# Designing a minibinder for an SH3 domain-containing protein from Pseudomonadota

Target sequence: MHYIFPDGTFVIATKSYQRFYDDPIVLKAGEAALPIGGKETDIEGWLWCRGDDGREGWVPESWLRQDGSRRIAIRDYNAIELSVASGDRLALIFSEGGYLFCRSREGETGWLPDGIMRLDAGN

Starting binder sequence: EEHLLGFDPTKDEFEAMAEFFLEGDTSNISDEVFEKVLSAPDDVLTILIFNALHFAKDKYGLTDEEIKELTPKILEKVKAIAAARQ

In silico complex, binder last:
Amino acid sequence: MHYIFPDGTFVIATKSYQRFYDDPIVLKAGEAALPIGGKETDIEGWLWCRGDDGREGWVPESWLRQDGSRRIAIRDYNAIELSVASGDRLALIFSEGGYLFCRSREGETGWLPDGIMRLDAGN
Amino acid sequence: EEHLLGFDPTKDEFEAMAEFFLEGDTSNISDEVFEKVLSAPDDVLTILIFNALHFAKDKYGLTDEEIKELTPKILEKVKAIAAARQ
């Protein structure tokens, strides 16, 4: 489910997480993503896609419009995840399909699994 | 491993929550969701209220500023309801 958060919402990593994909799919609005299958979806509402440059990654289905057998990004998308250490605090921007889109203290943005994060109750 | 909010509400469940939060109407909210709302920690409840109001934004003619202003007021009311049911 897509959730939004009040400004100034933070999360804390409850354990370390090293991202698996260092160079995943990136799309600009209007670019095609080809759903290619071959992976079981662990999270409903995500598609494993290949971009025109051959990069692959999970893309939220709701961020794509249908165009025959292809999907077209309706806005800019980067599948990059963050890596975190336990106790790291990040700004929480939104949630999609069991993943959090966050900003690190260094200003980098990316995805993190929600199962390793907890809301910061105002420390 | 729990969801960040402790459960994953559907769109219909957020709409039912908005009817409760804004009108006091519980006719469309399930007992399970209602108990989760009443037992939620303050930070989780704040996010549930914020999202419910955003889902119902057009139905109730709410602005983003009104949602920000109402969210803490509704939190206070819901906490009072939960306390009264103890």

All structures and binding outcomes described here came from computational prediction, and none was measured.

## Design 1: E1→R

The first change reversed the charge of binder E1, a loop residue that only grazed target G115. Predicted binding was essentially unchanged, and the starting sequence remained the template. R1 lay loosely against target G98 and D114 without forming a salt bridge. The tip of the chain was probably too peripheral for its charge to matter.

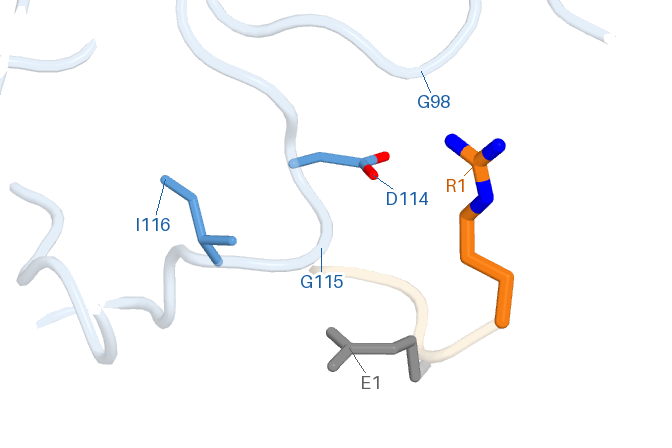
E1→R near target G98, D114, G115 and I116, with the old side chain in gray, the new one in orange and target residues in blue. Throughout, dashed lines are the polar contacts of just the one model drawn; the text follows the consensus of the predictions, so the two can differ.

## Design 2: E2→S/V44→I/F50→L

Binder E2, in the opening loop, brushed target G115. In helix 3, V44 made slight contact with target L119, and F50 rested on target I4, F5 and P6.

The modelled interface improved greatly, and this design became the template. S2 grazed target D114, I44 still only skimmed L119, and L50 kept the partners of the phenylalanine. Binder H3 also settled against target D114 and G115. Leucine may have fitted the hydrophobic patch more comfortably, or removing an acid near D114 may have let the loop approach, but no single change could be credited.

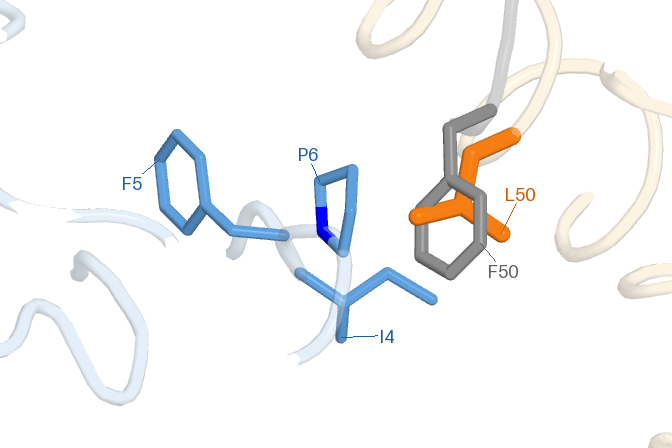
F50→L beside target I4, F5 and P6.

## Design 3: H3→N/P9→F/N51→H

Binder H3 leaned on target D114 and G115, while P9, also in a loop, had marginal contact with target Y3. N51, in helix 3, lay against Y3 and hydrogen-bonded to the backbone of target I4.

The combination was predicted to weaken binding severely and was discarded. No reliable bound arrangement emerged, so there were no new contacts to read. A histidine ring might have been unable to reproduce the hydrogen bond of the small N51 amide, although this design alone could not separate the changes.

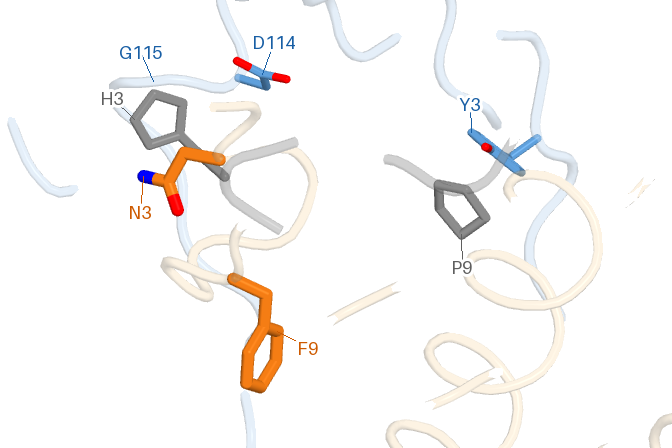
H3→N and P9→F with target Y3, D114 and G115.

## Design 4: D43→N

Binder D43, in helix 3, sat just within reach of target L119 and A121. Replacing the acid with an amide of the same length was predicted to be harmful, and the template was kept.

N43 made only faint contact with target L119, D120 and A121. Elsewhere, binder F55 met target M1, and the salt bridge between binder K68 and target D7 disappeared. Removing a negative charge near D120 was apparently not enough, perhaps because the side chain was too short to gain a firm interaction.

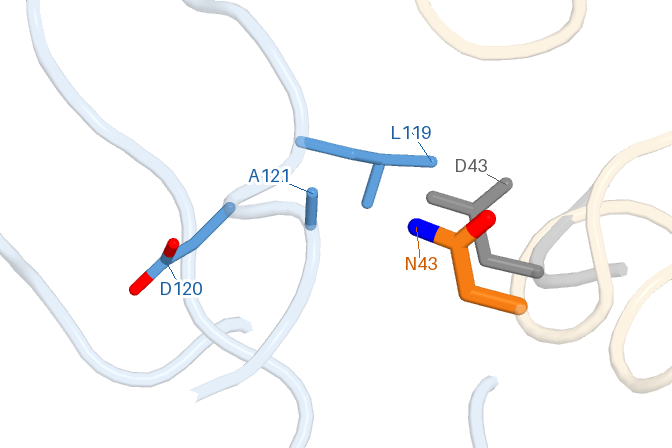
D43→N near target L119, D120 and A121.

## Design 5: L5→W/L50→Y/N51→I

Binder L5, in the opening loop, contacted target Y3. L50 covered target I4, F5 and P6, and N51 touched Y3 while bonding to the I4 backbone.

Predicted binding fell sharply, so none of these changes was retained. The binder could not be placed on the target with any certainty. Isoleucine has no side-chain group that can hydrogen-bond, and the larger aromatics may have crowded the interface, so any of the changes could have contributed.

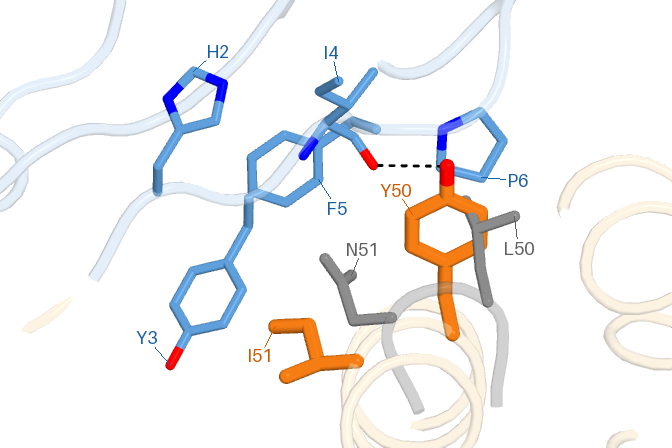
L50→Y and N51→I with target H2, Y3, I4, F5 and P6.

## Design 6: D43→Q

Binder D43, still only skimming target L119 and A121, was replaced by glutamine. This was predicted to strengthen binding, and the design became the template.

Q43 lay against target L119 and hydrogen-bonded to the backbone of D120, while binder K11 gained contact with target M1. Glutamine is one methylene longer than aspartate or asparagine, which probably supplied both the reach to the backbone and some nonpolar surface for the leucine. The salt bridge from binder K68 to target D7 vanished here too, so its loss alone was unlikely to explain the result with asparagine.

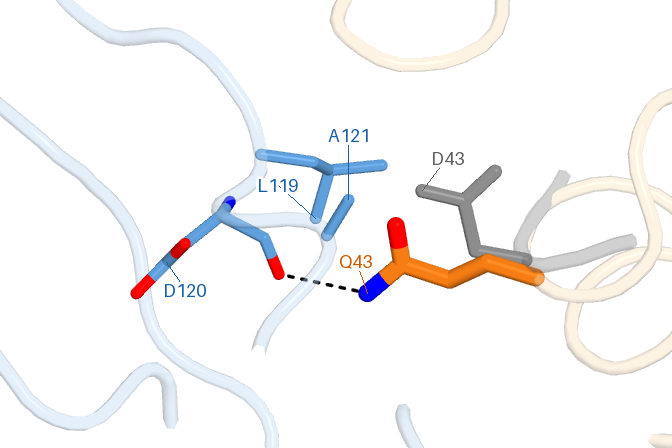
D43→Q beside target L119, D120 and A121.

## Design 7: H3→N

In the current template, binder H3 made only light contact with target D114. Changing it alone to asparagine was predicted to be harmless but brought no gain, and histidine stayed. N3 had no persistent partner on the target. The imidazole therefore seemed to contribute little, making this change an unlikely sole cause of the decline in design 3.

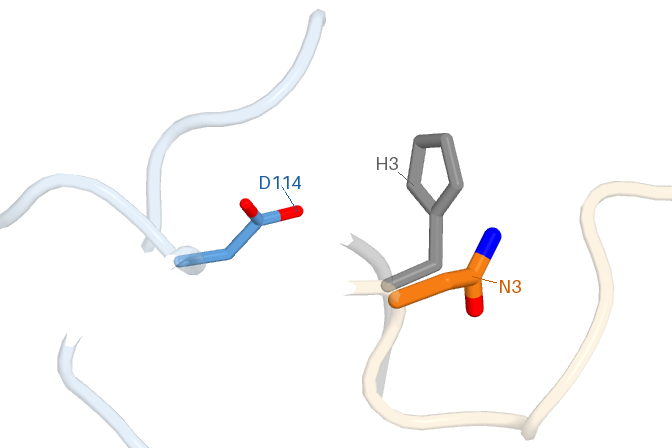
H3→N next to target D114.

## Design 8: P9→F

Binder P9 lay at the fringe of the interface, grazing target M1 and Y3. With phenylalanine in its place, the modelled interface improved, and the change was carried into the template.

F9 itself touched the same residues just as lightly, but contacts shifted around it. The backbone of binder H3 hydrogen-bonded to target D114, binder L4 reached target V11, and binder L5 reached target F5. Binder D8 lost its hydrogen bond to target Y3, and binder I47 left target L119. The benefit was probably indirect, with the aromatic side chain or the freer backbone reseating the opening loop. N51→H was now the main suspect in design 3, although the template had since changed.

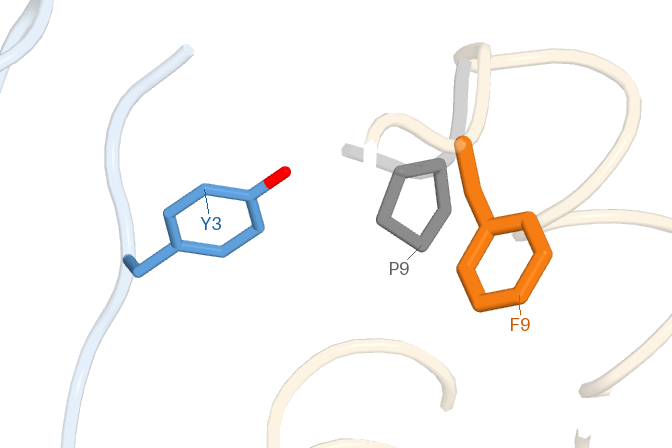
P9→F near target Y3.

## Design 9: L5→W/Q43→Y/L50→V

Binder L5 sat against target Y3 and F5. Q43 contacted target L119 and bonded to the D120 backbone, and L50 spanned target I4, F5 and P6.

The modelled interface deteriorated markedly, and the template stood. W5 kept the leucine's partners and added target L119. Y43 touched L119 and A121 but made no hydrogen bond, and V50 reached only I4. Binder I47 and F55 gained contact with target L119 and Y3, respectively, while binder F7 lost Y3. The new hydrophobic contacts may have been poor compensation for the missing bond and the short reach of valine, though the individual effects were unresolved.

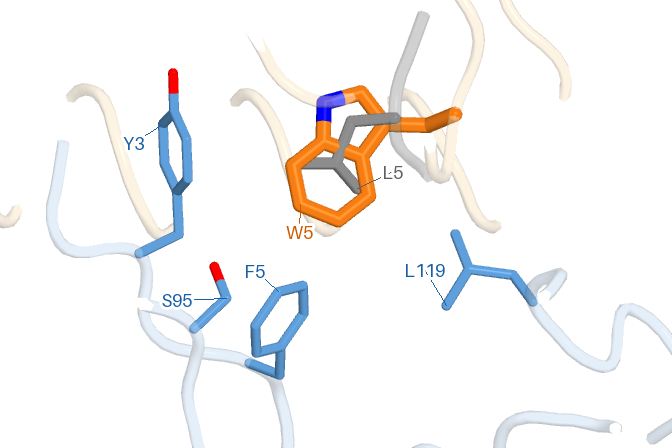
L5→W among target Y3, F5, S95 and L119.

## Design 10: I44→V/L50→Y/F55→L

These changes all lay in binder helix 3. I44 brushed target L119, L50 covered target I4, F5 and P6, and F55 had no consistent target partner.

Together they were predicted to weaken binding and were not adopted. Neither V44 nor L55 engaged the target, Y50 kept the same partners as leucine, and binder I47 regained target L119. The contacts did not explain the decline. A preference for leucine over an aromatic ring at position 50 would fit design 2 as well, but so would a preference for isoleucine at 44.

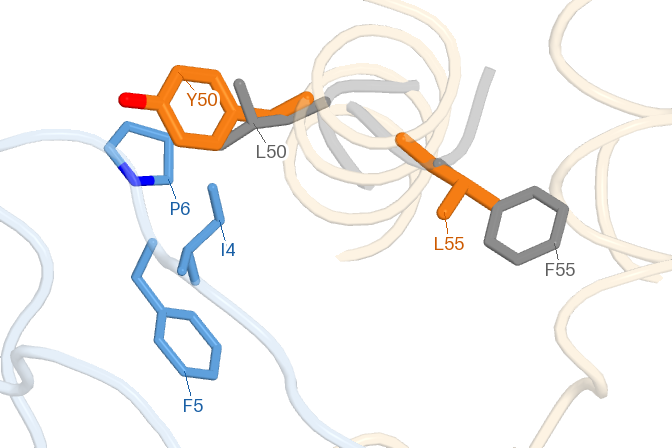
L50→Y and F55→L with target I4, F5 and P6.

## Design 11: L5→P

Binder L5, lying against target Y3 and F5, was changed to proline. The prediction was for much weaker binding, and leucine was kept.

P5 made no lasting target contact. Binder H3 lost both its contact and its backbone hydrogen bond with target D114, and binder L4 lost target V11. New contacts from binder I47 to target P6 and from binder F55 to target Y3 did not make up the difference. Proline removes the projecting hydrophobic side chain and constrains the backbone, which probably disturbed the neighbouring loop residues too.

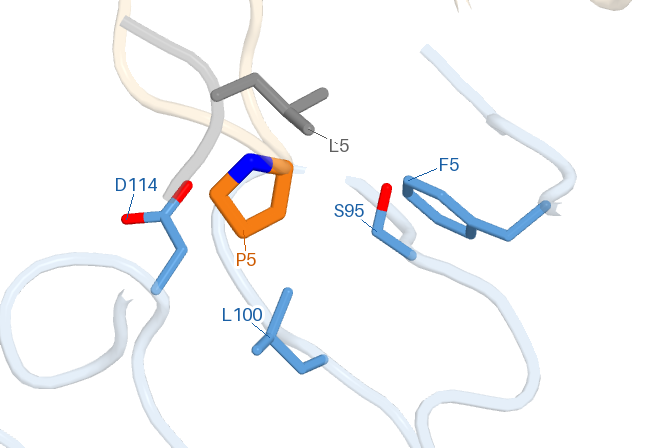
L5→P with target F5, S95, L100 and D114, the old binder laid onto the new pose.

## Design 12: F14→I

Binder F14, in helix 1, rested against target Y3. Isoleucine at this position was predicted to be very harmful, leaving the template unchanged.

I14 contacted target M1 instead. Binder D8 and the backbone of F9 formed hydrogen bonds to Y3, but binder L5 lost target F5, binder F7 lost Y3, and binder K11 lost M1. The flat ring had likely helped organize the hydrophobic surroundings of the target tyrosine in a way that a smaller, branched side chain could not.

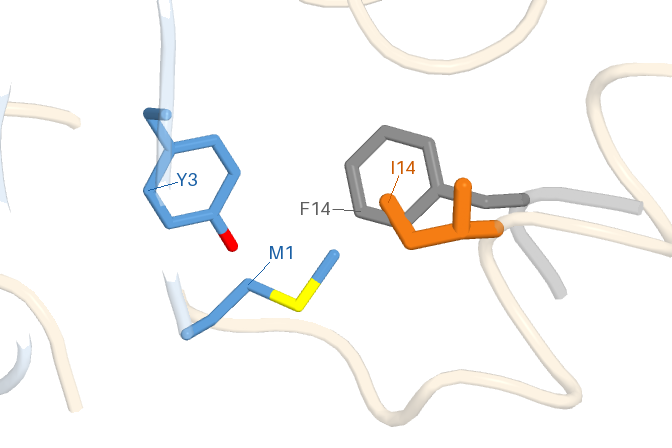
F14→I near target M1 and Y3.

## Design 13: L4→Y/Q43→H/H54→L

Binder L4 was nestled among target F5, V11, L100, M117, R118 and L119. Q43 held its contact with L119 and its bond to the D120 backbone, and H54, in helix 3, touched target I4.

Binding was predicted to be far weaker, and the changes were dropped. The prediction yielded no trustworthy complex. Tyrosine may have been too large and polar for the mostly hydrophobic pocket around L4, but the loss of glutamine at 43 or histidine at 54 could also have been responsible.

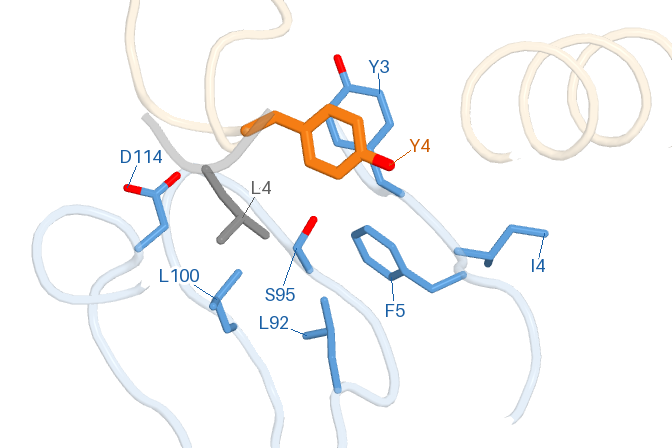
L4→Y with target Y3, I4, F5, L92, S95, L100 and D114, the variant laid onto the earlier design's pose.

## Design 14: F9→S

Binder F9, which only skimmed target M1 and Y3, was replaced by serine. The modelled interface deteriorated sharply, so phenylalanine remained.

S9 grazed the same residues, yet binder L4 lost target V11, binder L5 lost target F5, and binder F7 lost target Y3. Serine also lacks proline's backbone constraint, so flexibility alone was unlikely to account for design 8. More probably, the bulky hydrophobic ring supported the loop in a shape that presented its other residues to the target.

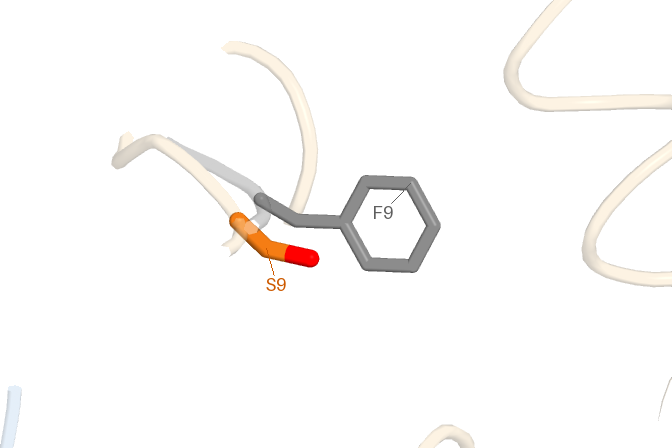
Close-up of F9→S, with no target residue near enough to be drawn.

## Design 15: N51→Q

Binder N51 contacted target Y3 and hydrogen-bonded to the backbone of I4. Lengthening it by a methylene was predicted to weaken binding greatly, and asparagine was retained.

Q51 preserved both interactions and added a hydrogen bond to the backbone of target H2, while binder K11 lost target M1. These contacts did not account for so large a decline. The longer side chain may have fitted only with strain or a small shift of the helix. Such sensitivity was consistent with the predictions for histidine and isoleucine in designs 3 and 5.

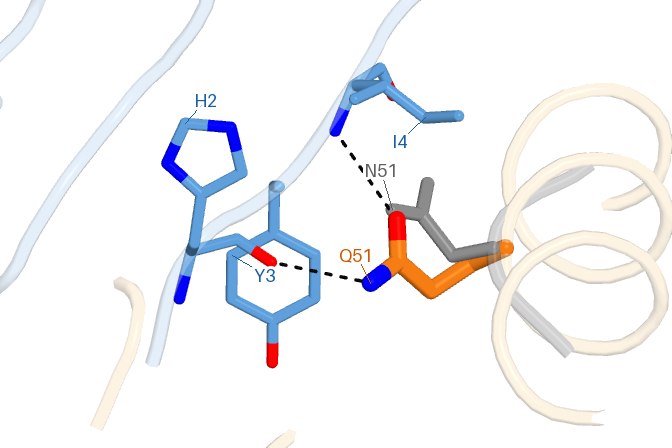
N51→Q beside target H2, Y3 and I4.

## Design 16: L4→M/L5→A/Q43→R

Binder L4 filled the pocket of target F5, V11, L100, M117, R118 and L119. L5 lay on target Y3 and F5, and Q43 engaged L119 and the D120 backbone.

This set was predicted to be severely harmful and was not carried forward. No dependable binding mode was found. Alanine removed much of a hydrophobic side chain, methionine altered the shape in the pocket, and arginine replaced a neutral amide with a long, charged group. The effect of each could not be isolated.

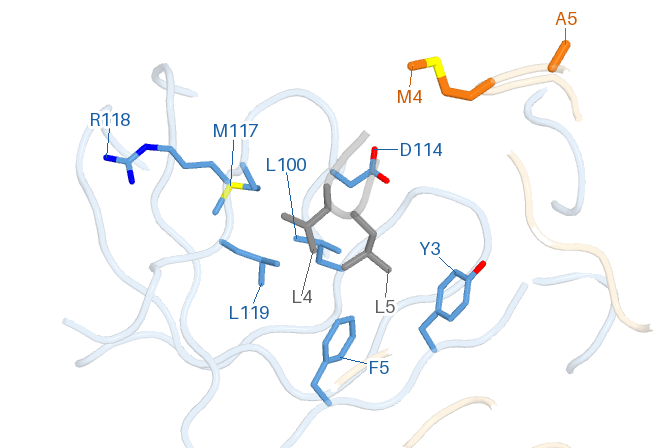
L4→M and L5→A with target Y3, F5, L100, D114, M117, R118 and L119, the variant laid onto the earlier design's pose.

## The final design

The best design overall was design 8, carrying E2→S/P9→F/D43→Q/V44→I/F50→L. Its interface was modelled with confidence, and it was predicted to bind far better than the starting binder.

Final binder sequence: ESHLLGFDFTKDEFEAMAEFFLEGDTSNISDEVFEKVLSAPDQILTILILNALHFAKDKYGLTDEEIKELTPKILEKVKAIAAARQ

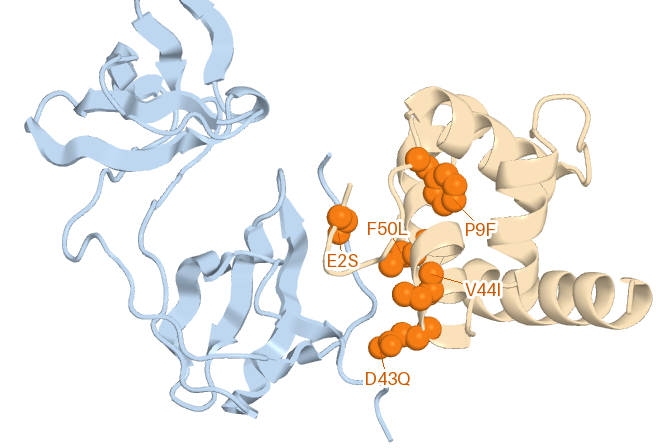
The whole final complex, with the target in pale blue, the binder in pale orange and side chains that differ from the start as orange spheres.

## What this target wants from a binder

The predictions favored hydrophobic coverage of the target's N-terminal loop and the neighbouring strand pocket. Binder L4 occupied that pocket, between target F5, V11, L100 and M117 to L119, while binder L5, F7 and F14 gathered around target Y3. Binder I47, L50 and H54 covered target I4 to P6. Leucine at 5 and phenylalanine at 9 and 14 were supported by single changes, with F9 apparently acting through the loop's shape. Leucine at 4 and 50 was only varied in combinations, so those preferences were less certain.

At the polar positions, the predictions favored amides of just the right length to meet the target backbone: asparagine at binder 51 for target I4, and glutamine at binder 43 for target D120. Binder H3 reached target D114 through its own backbone, and positions 1 and 3 tolerated the side chains tried.

The predictions argued against proline at binder 5, serine at 9, isoleucine at 14, and exchanging asparagine and glutamine at 43 or 51. Added hydrogen bonds did not by themselves improve predicted binding, and those gained at the expense of hydrophobic contacts came with a much poorer modelled interface.